# Tuning an antibody Fv against an Oscillospiraceae peptidoglycan-binding protein

Our target is a peptidoglycan-binding protein from an Oscillospiraceae bacterium.

Target sequence: MIEVLKANGTPVRNLQTMLREINFFYNILPEVIVDGIFDEITKKAVMGFQKRFNLNETGEVDIITFEKIVEEYKRAINNENIS

Starting Fv, with heavy chain (HC) and light chain (LC) each numbered sequentially: VH: QVQLQESGPGLVKPSETLSLTCTVSGGSISRGIKLWGWIRQPPGKGLEWIGSIKSNGYTYYNPSLKSRVTISVDTSKNQFSLKMNSMTAADTAVYYCARAVRAIVGGYYIPVSRYIAYWGQGTLVTVSS VL: QSALTQPPSVSGAPGQRVAISCTGSSANTEGGNGVHWYQQLPRTAPKLLIYGNSKRPSGVPDRFSGSQSGTSASLVITGLQPEDEADYFCQSTGSRGYYIVFGTGTKVTVL

Every structure and outcome we discuss is a computer prediction, untested by experiment.

## 1. HC I110L

We begin in CDR-H3, where HC I110 only grazes target T17 and Y73. Leucine is predicted to boost binding, and this candidate becomes the running best. The new side chain nestles against target N14, T17, M18 and Y73. Leucine branches farther from the backbone than isoleucine, which probably fits this helical surface better.

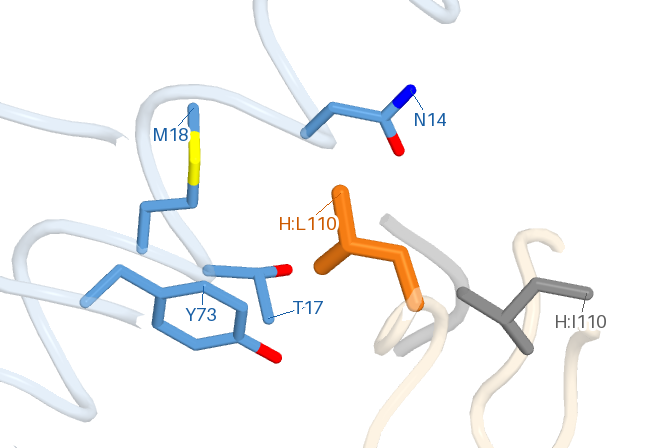
HC I110L beside target N14, T17, M18 and Y73, with the old side chain gray, the new one orange and the target blue. Dashes in these pictures mark polar contacts in a single prediction; some don't hold up in repeat predictions, and the text doesn't count them.

## 2. HC L110P

Now proline replaces the leucine resting on target N14, T17, M18 and Y73. This is expected to hurt, so leucine stays. The prediction cannot place this candidate reliably, but proline's short reach and constrained backbone are plausible causes.

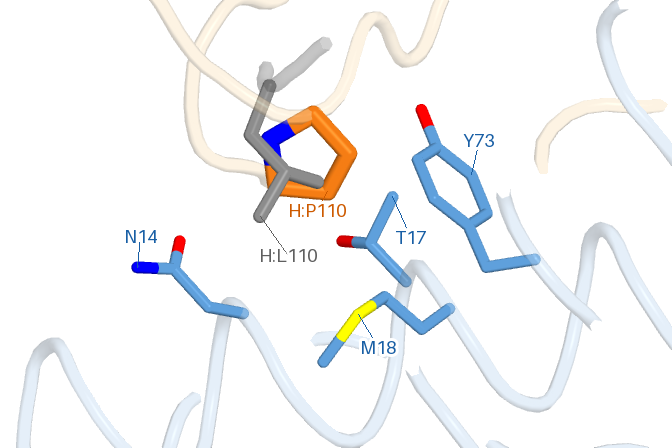
HC L110P with target N14, T17, M18 and Y73.

## 3. HC A100L

HC A100, in CDR-H3, has no consistent contact with the target. Leucine is predicted to be harmless but brings no gain, and we keep alanine. The larger side chain finds no partner either, while HC L110 loses touch with target M18.

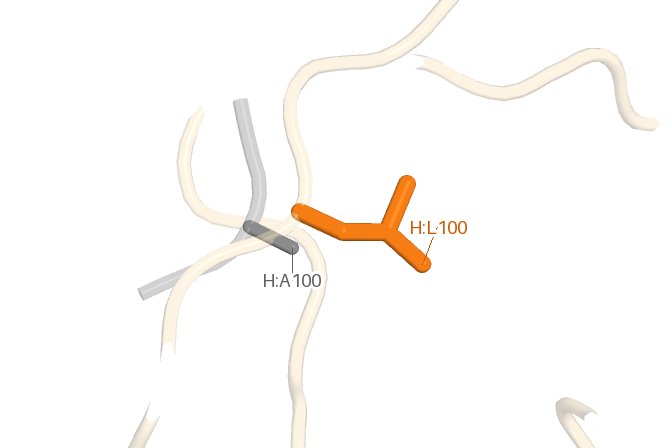
HC A100L, with no target residue close enough to draw.

## 4. HC L110N

What about asparagine for the leucine that meets target N14, T17, M18 and Y73? It comes out behind in the prediction and is dropped. Asparagine merely skims N14 and T17, and HC Y109 shifts from target Y73 and I77 toward N14 and M18. Although similar in size, a polar amide seems a poor substitute for leucine's hydrocarbon.

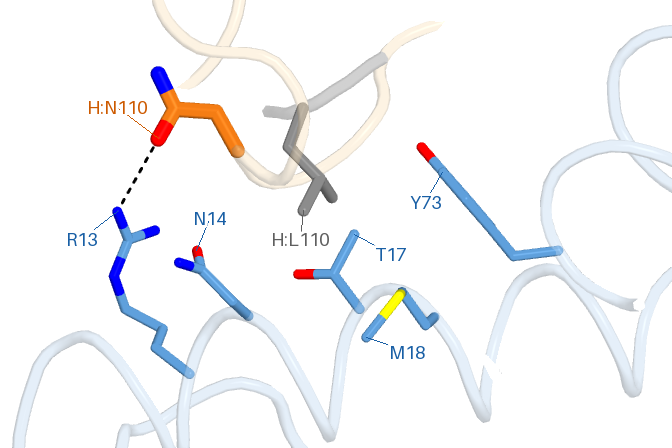
HC L110N with target R13, N14, T17, M18 and Y73.

## 5. HC R102Q

HC R102, in CDR-H3, forms salt bridges with target E21 and E80, hydrogen-bonds to the I77 backbone, and lies against I77 and E80. Glutamine is predicted to diminish binding, so the running best stands. It still touches I77 and E80 and hydrogen-bonds to E80, but the salt bridges are gone. It may give up the charge while offering too little nonpolar surface in return.

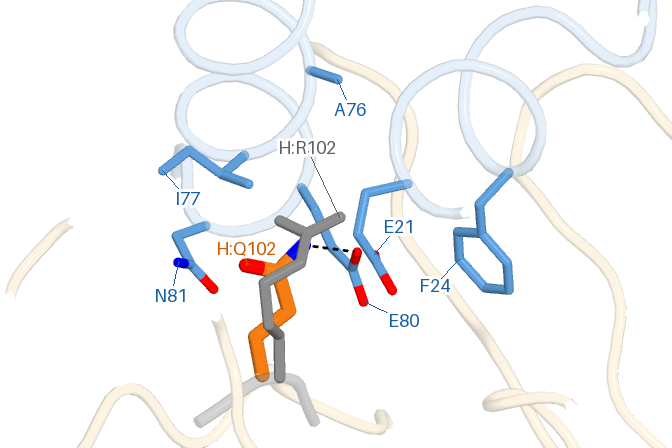
HC R102Q with target E21, F24, A76, I77, E80 and N81.

## 6. HC unchanged, LC R96K

In the running best, LC R96 of CDR-L3 just brushes target R20, E31 and I33. Lysine leaves predicted binding about the same and is not adopted. It brushes R20 and E31 too, and some HC contacts reshuffle. Keeping the positive charge at such a loose contact probably changes little.

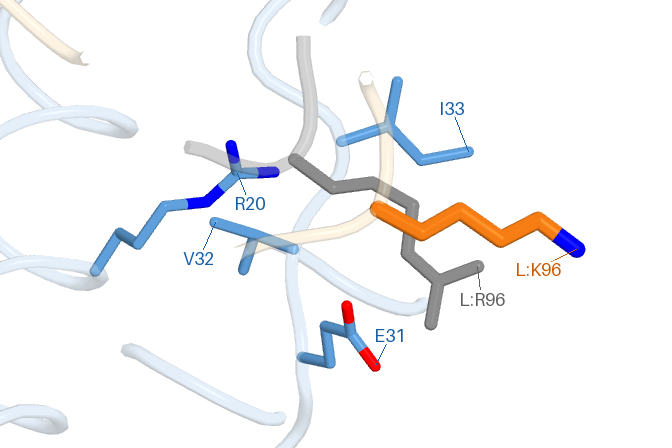
LC R96K with target R20, E31, V32 and I33.

## 7. HC R102L

We return to the arginine that pairs with target E21 and E80 and leans on I77. Leucine is predicted to stabilize the complex, giving us a new running best. It stays against I77 and E80, without the salt bridges. Since glutamine fared worse, removing the charge is evidently not enough: the likely benefit is a compact hydrophobic group beside I77.

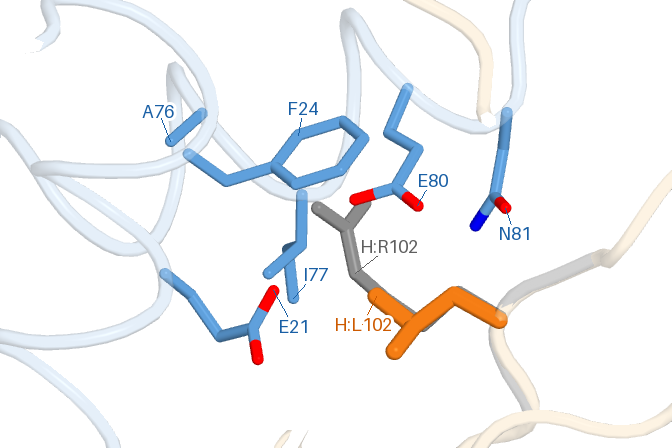
HC R102L with target E21, F24, A76, I77, E80 and N81.

## 8. LC G31I

LC G31, in CDR-L1, makes only glancing contact with target R13. Isoleucine is expected neither to help nor to hurt, and glycine remains. LC E30 gains a salt bridge with target R20, but the isoleucine itself engages nothing consistently, so its bulk appears to go unused.

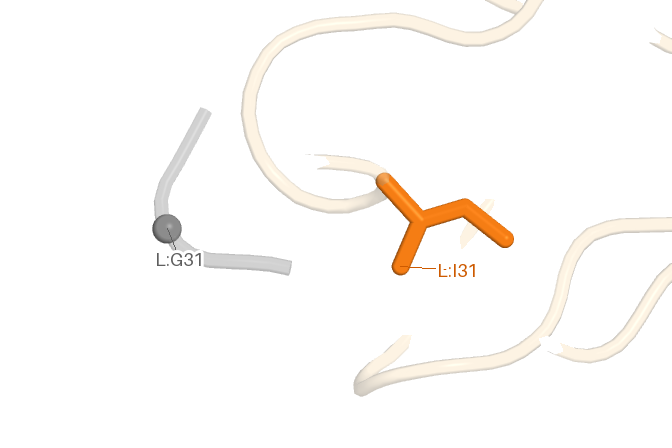
LC G31I, with the old binder laid onto the new pose and no target residue close enough to draw.

## 9. HC Y109T

HC Y109, in CDR-H3, lies against target K74 and I77, and its backbone hydrogen-bonds to Y73. Threonine is predicted to be harmful, and we retain tyrosine. Only a faint contact with Y73 survives. The small side chain presumably cannot cover the stretch of helix that the aromatic ring does.

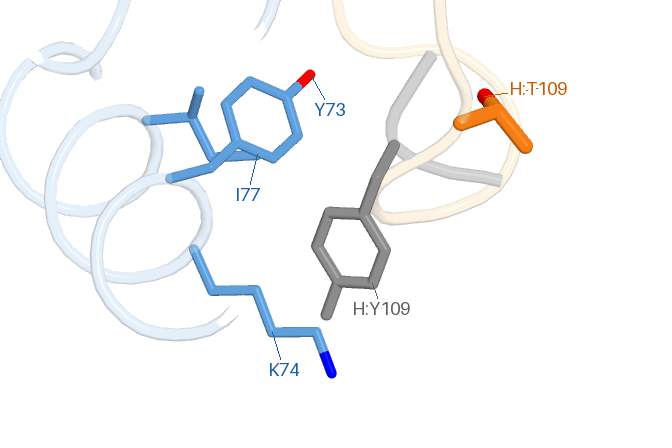
HC Y109T with target Y73, K74 and I77.

## 10. HC V101R

HC V101, also in CDR-H3, has no lasting hold on the target. With arginine, the candidate comes out ahead in the prediction and becomes the running best. The new side chain rests on target N81 and hydrogen-bonds to its backbone. HC R99 and K34 also gain hydrogen bonds, to the backbones of target E80 and S83 respectively. A long hydrogen-bond donor apparently helps secure the target's C-terminal end.

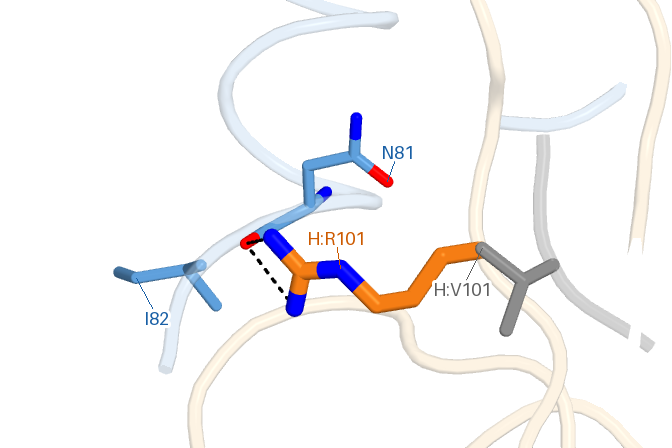
HC V101R with target N81 and I82.

## 11. HC V105I

HC V105 is another CDR-H3 residue without a regular partner on the target. Isoleucine makes little difference to predicted binding, so valine stays. It finds no partner either, which suggests the extra carbon has nothing to cover.

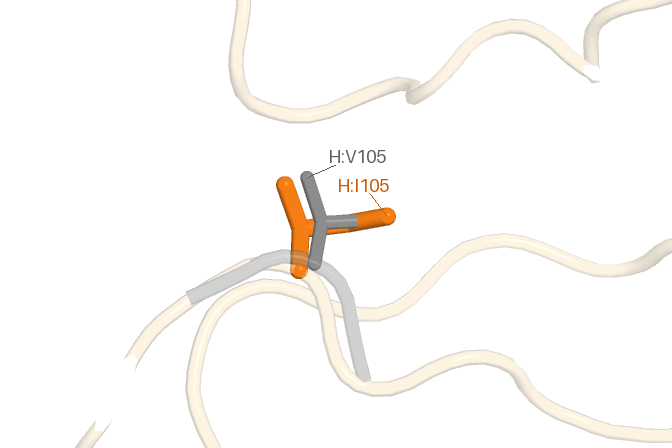
HC V105I, with no target residue close enough to draw.

## 12. HC L102R

HC L102 now touches target I77 and E80, with a backbone hydrogen bond to N81. Restoring arginine is predicted to destabilize the complex greatly, and leucine is kept. Yet the salt bridges to E21 and E80 return, along with the hydrogen bond to the I77 backbone, while HC R31 loses its bond to target S83. These contacts hardly explain so large a drop. Perhaps burying a charge costs more with HC R101 next door.

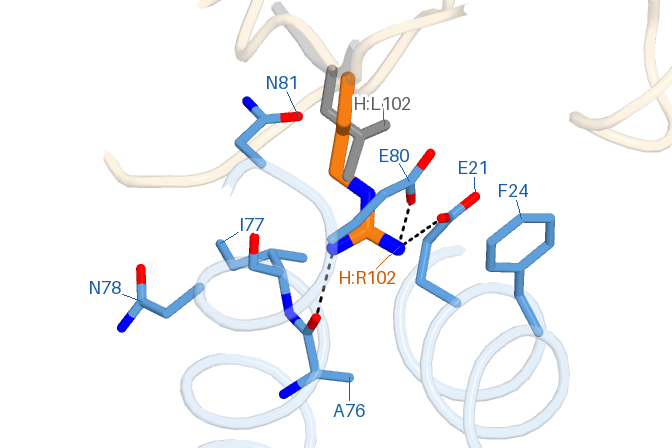
HC L102R with target E21, F24, A76, I77, N78, E80 and N81.

## 13. LC Y98E

LC Y98, in CDR-L3, sets its ring against target F24. Glutamate comes out far behind in the prediction and is discarded. It makes no steady contact, and the surroundings rearrange: HC L35 leaves F24, and HC K54 trades target F24 and N27 for E80. An acid is likely a poor neighbor for that phenyl ring, and the tyrosine may also help set the pose.

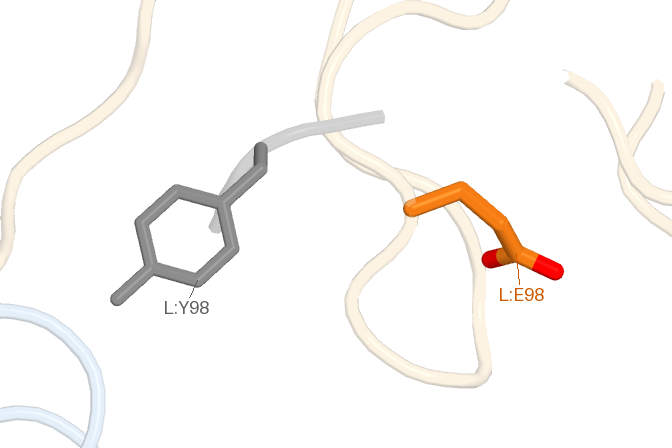
LC Y98E, with the old binder laid onto the new pose and no target residue close enough to draw.

## 14. HC N56Q

In CDR-H2, HC N56 lightly touches target F25 and N27. Glutamine is predicted to be harmless, with no advantage, so we keep asparagine. Even those light contacts fade, suggesting they contribute little.

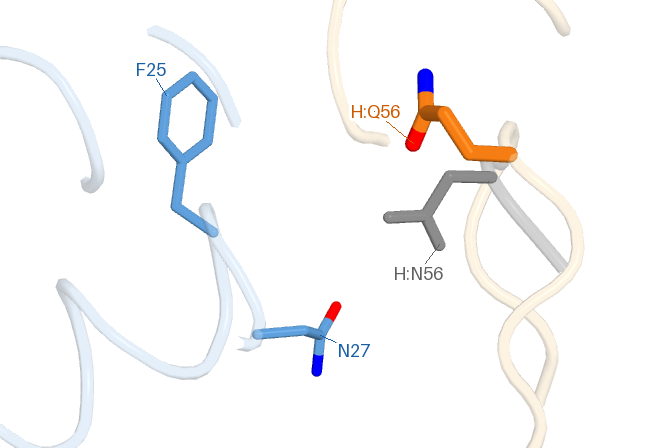
HC N56Q with target F25 and N27.

## 15. LC E30Q

LC E30, in CDR-L1, only skims target V34. Predicted binding holds level with glutamine, and the running best is unchanged. The amide grazes target R13 and V34, so the negative charge seems dispensable at this edge.

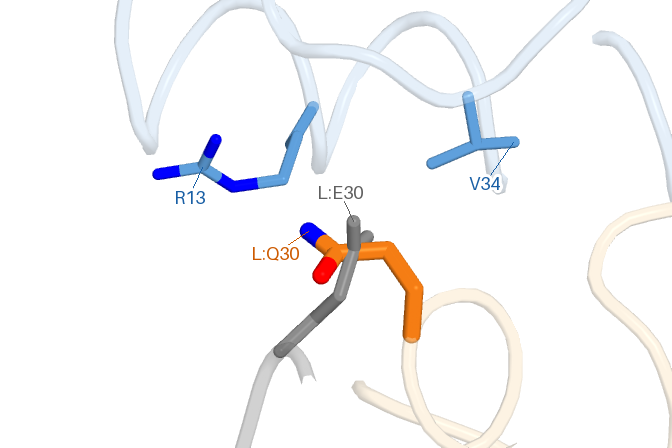
LC E30Q with target R13 and V34, the old binder laid onto the new pose.

## 16. HC R31L

HC R31, in CDR-H1, leans on target I82 and hydrogen-bonds to the S83 backbone. Leucine comes out about even in the prediction and is not carried forward. It keeps the I82 contact without the hydrogen bond, while LC Y98 gains one to target E31. Nonpolar contact with I82 may be enough here.

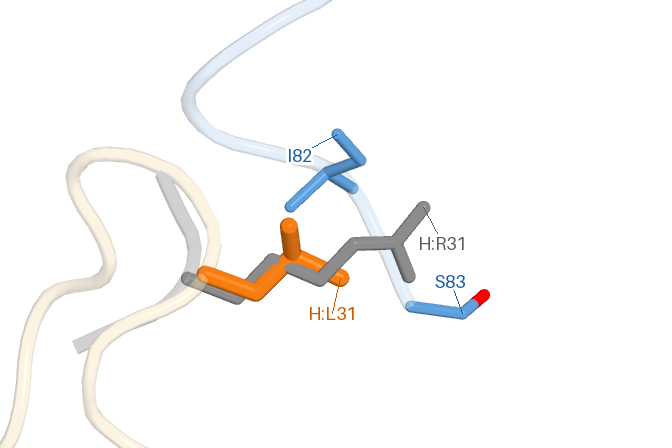
HC R31L with target I82 and S83.

## 17. HC I33V

HC I33, also in CDR-H1, sits against target F25, and its backbone hydrogen-bonds to N79. Valine is expected to leave binding much as it is, so isoleucine remains. The N79 bond disappears, but valine still reaches F25, and a smaller hydrophobic group apparently suffices.

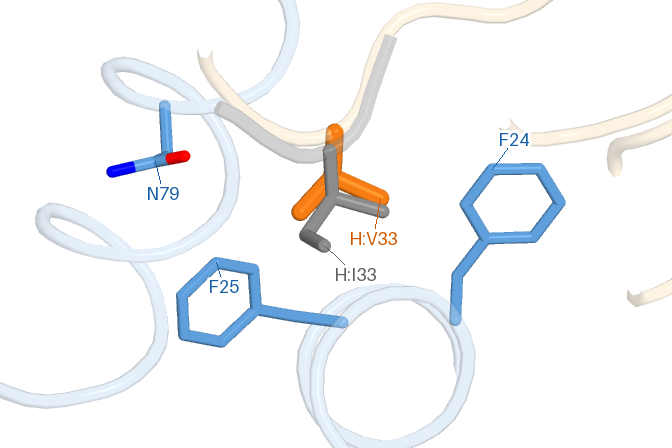
HC I33V with target F24, F25 and N79.

## 18. HC G106V

HC G106, in CDR-H3, makes no sustained contact with the target. Valine is predicted to diminish binding, and glycine stays. Valine makes none either, and HC V112 actually gains contacts with target T17, R20 and Y73, so the contacts do not explain the loss. The loop may need glycine's backbone freedom.

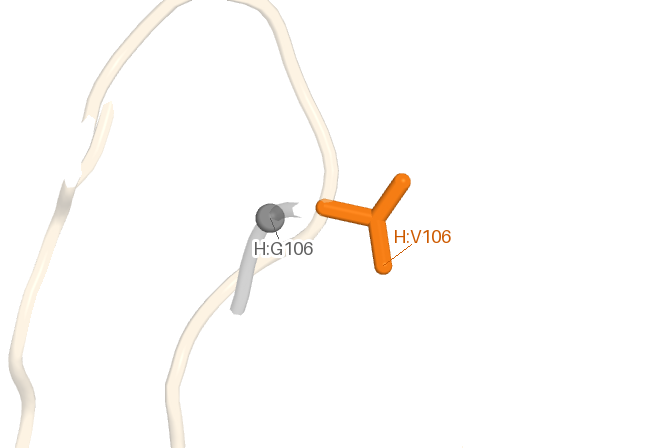
HC G106V, with no target residue close enough to draw.

## What this target wants from a binder

The overall best is candidate 10, carrying HC V101R/R102L/I110L. It comes out far ahead of the start in the prediction, with moderate confidence in the modelled interface.

Final sequence: VH: QVQLQESGPGLVKPSETLSLTCTVSGGSISRGIKLWGWIRQPPGKGLEWIGSIKSNGYTYYNPSLKSRVTISVDTSKNQFSLKMNSMTAADTAVYYCARARLAIVGGYYLPVSRYIAYWGQGTLVTVSS VL: QSALTQPPSVSGAPGQRVAISCTGSSANTEGGNGVHWYQQLPRTAPKLLIYGNSKRPSGVPDRFSGSQSGTSASLVITGLQPEDEADYFCQSTGSRGYYIVFGTGTKVTVL

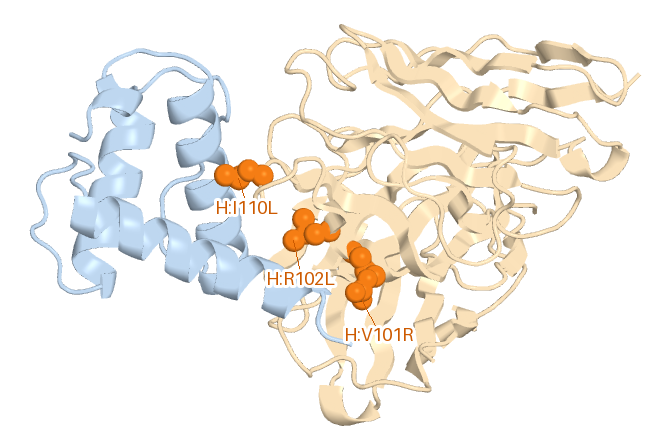
The final complex, with the target pale blue, the binder pale orange and the side chains that differ from the start as orange spheres.

The predictions favor a CDR-H3 that fits hydrophobic side chains against the target's helices: leucine at HC 110 for N14, T17, M18 and Y73, leucine at HC 102 for I77 and E80, and tyrosine at HC 109 for K74 and I77. At HC 101 they favor arginine, which reaches the backbone of target N81.

They also favor keeping the aromatic LC Y98 on target F24. HC L35, K54, Y60 and R114 surround that same ring, and R114 pairs with target E21 and E80, though no candidate tests these positions.

The replacements predicted to hurt are proline or asparagine at HC 110, glutamine or arginine at HC 102, threonine at HC 109, valine at HC 106 and glutamate at LC 98. Extra hydrocarbon away from the target and modest changes at the rim bring no predicted gain. And as HC 102 shows, a well-placed nonpolar side chain can be favored over one that forms salt bridges.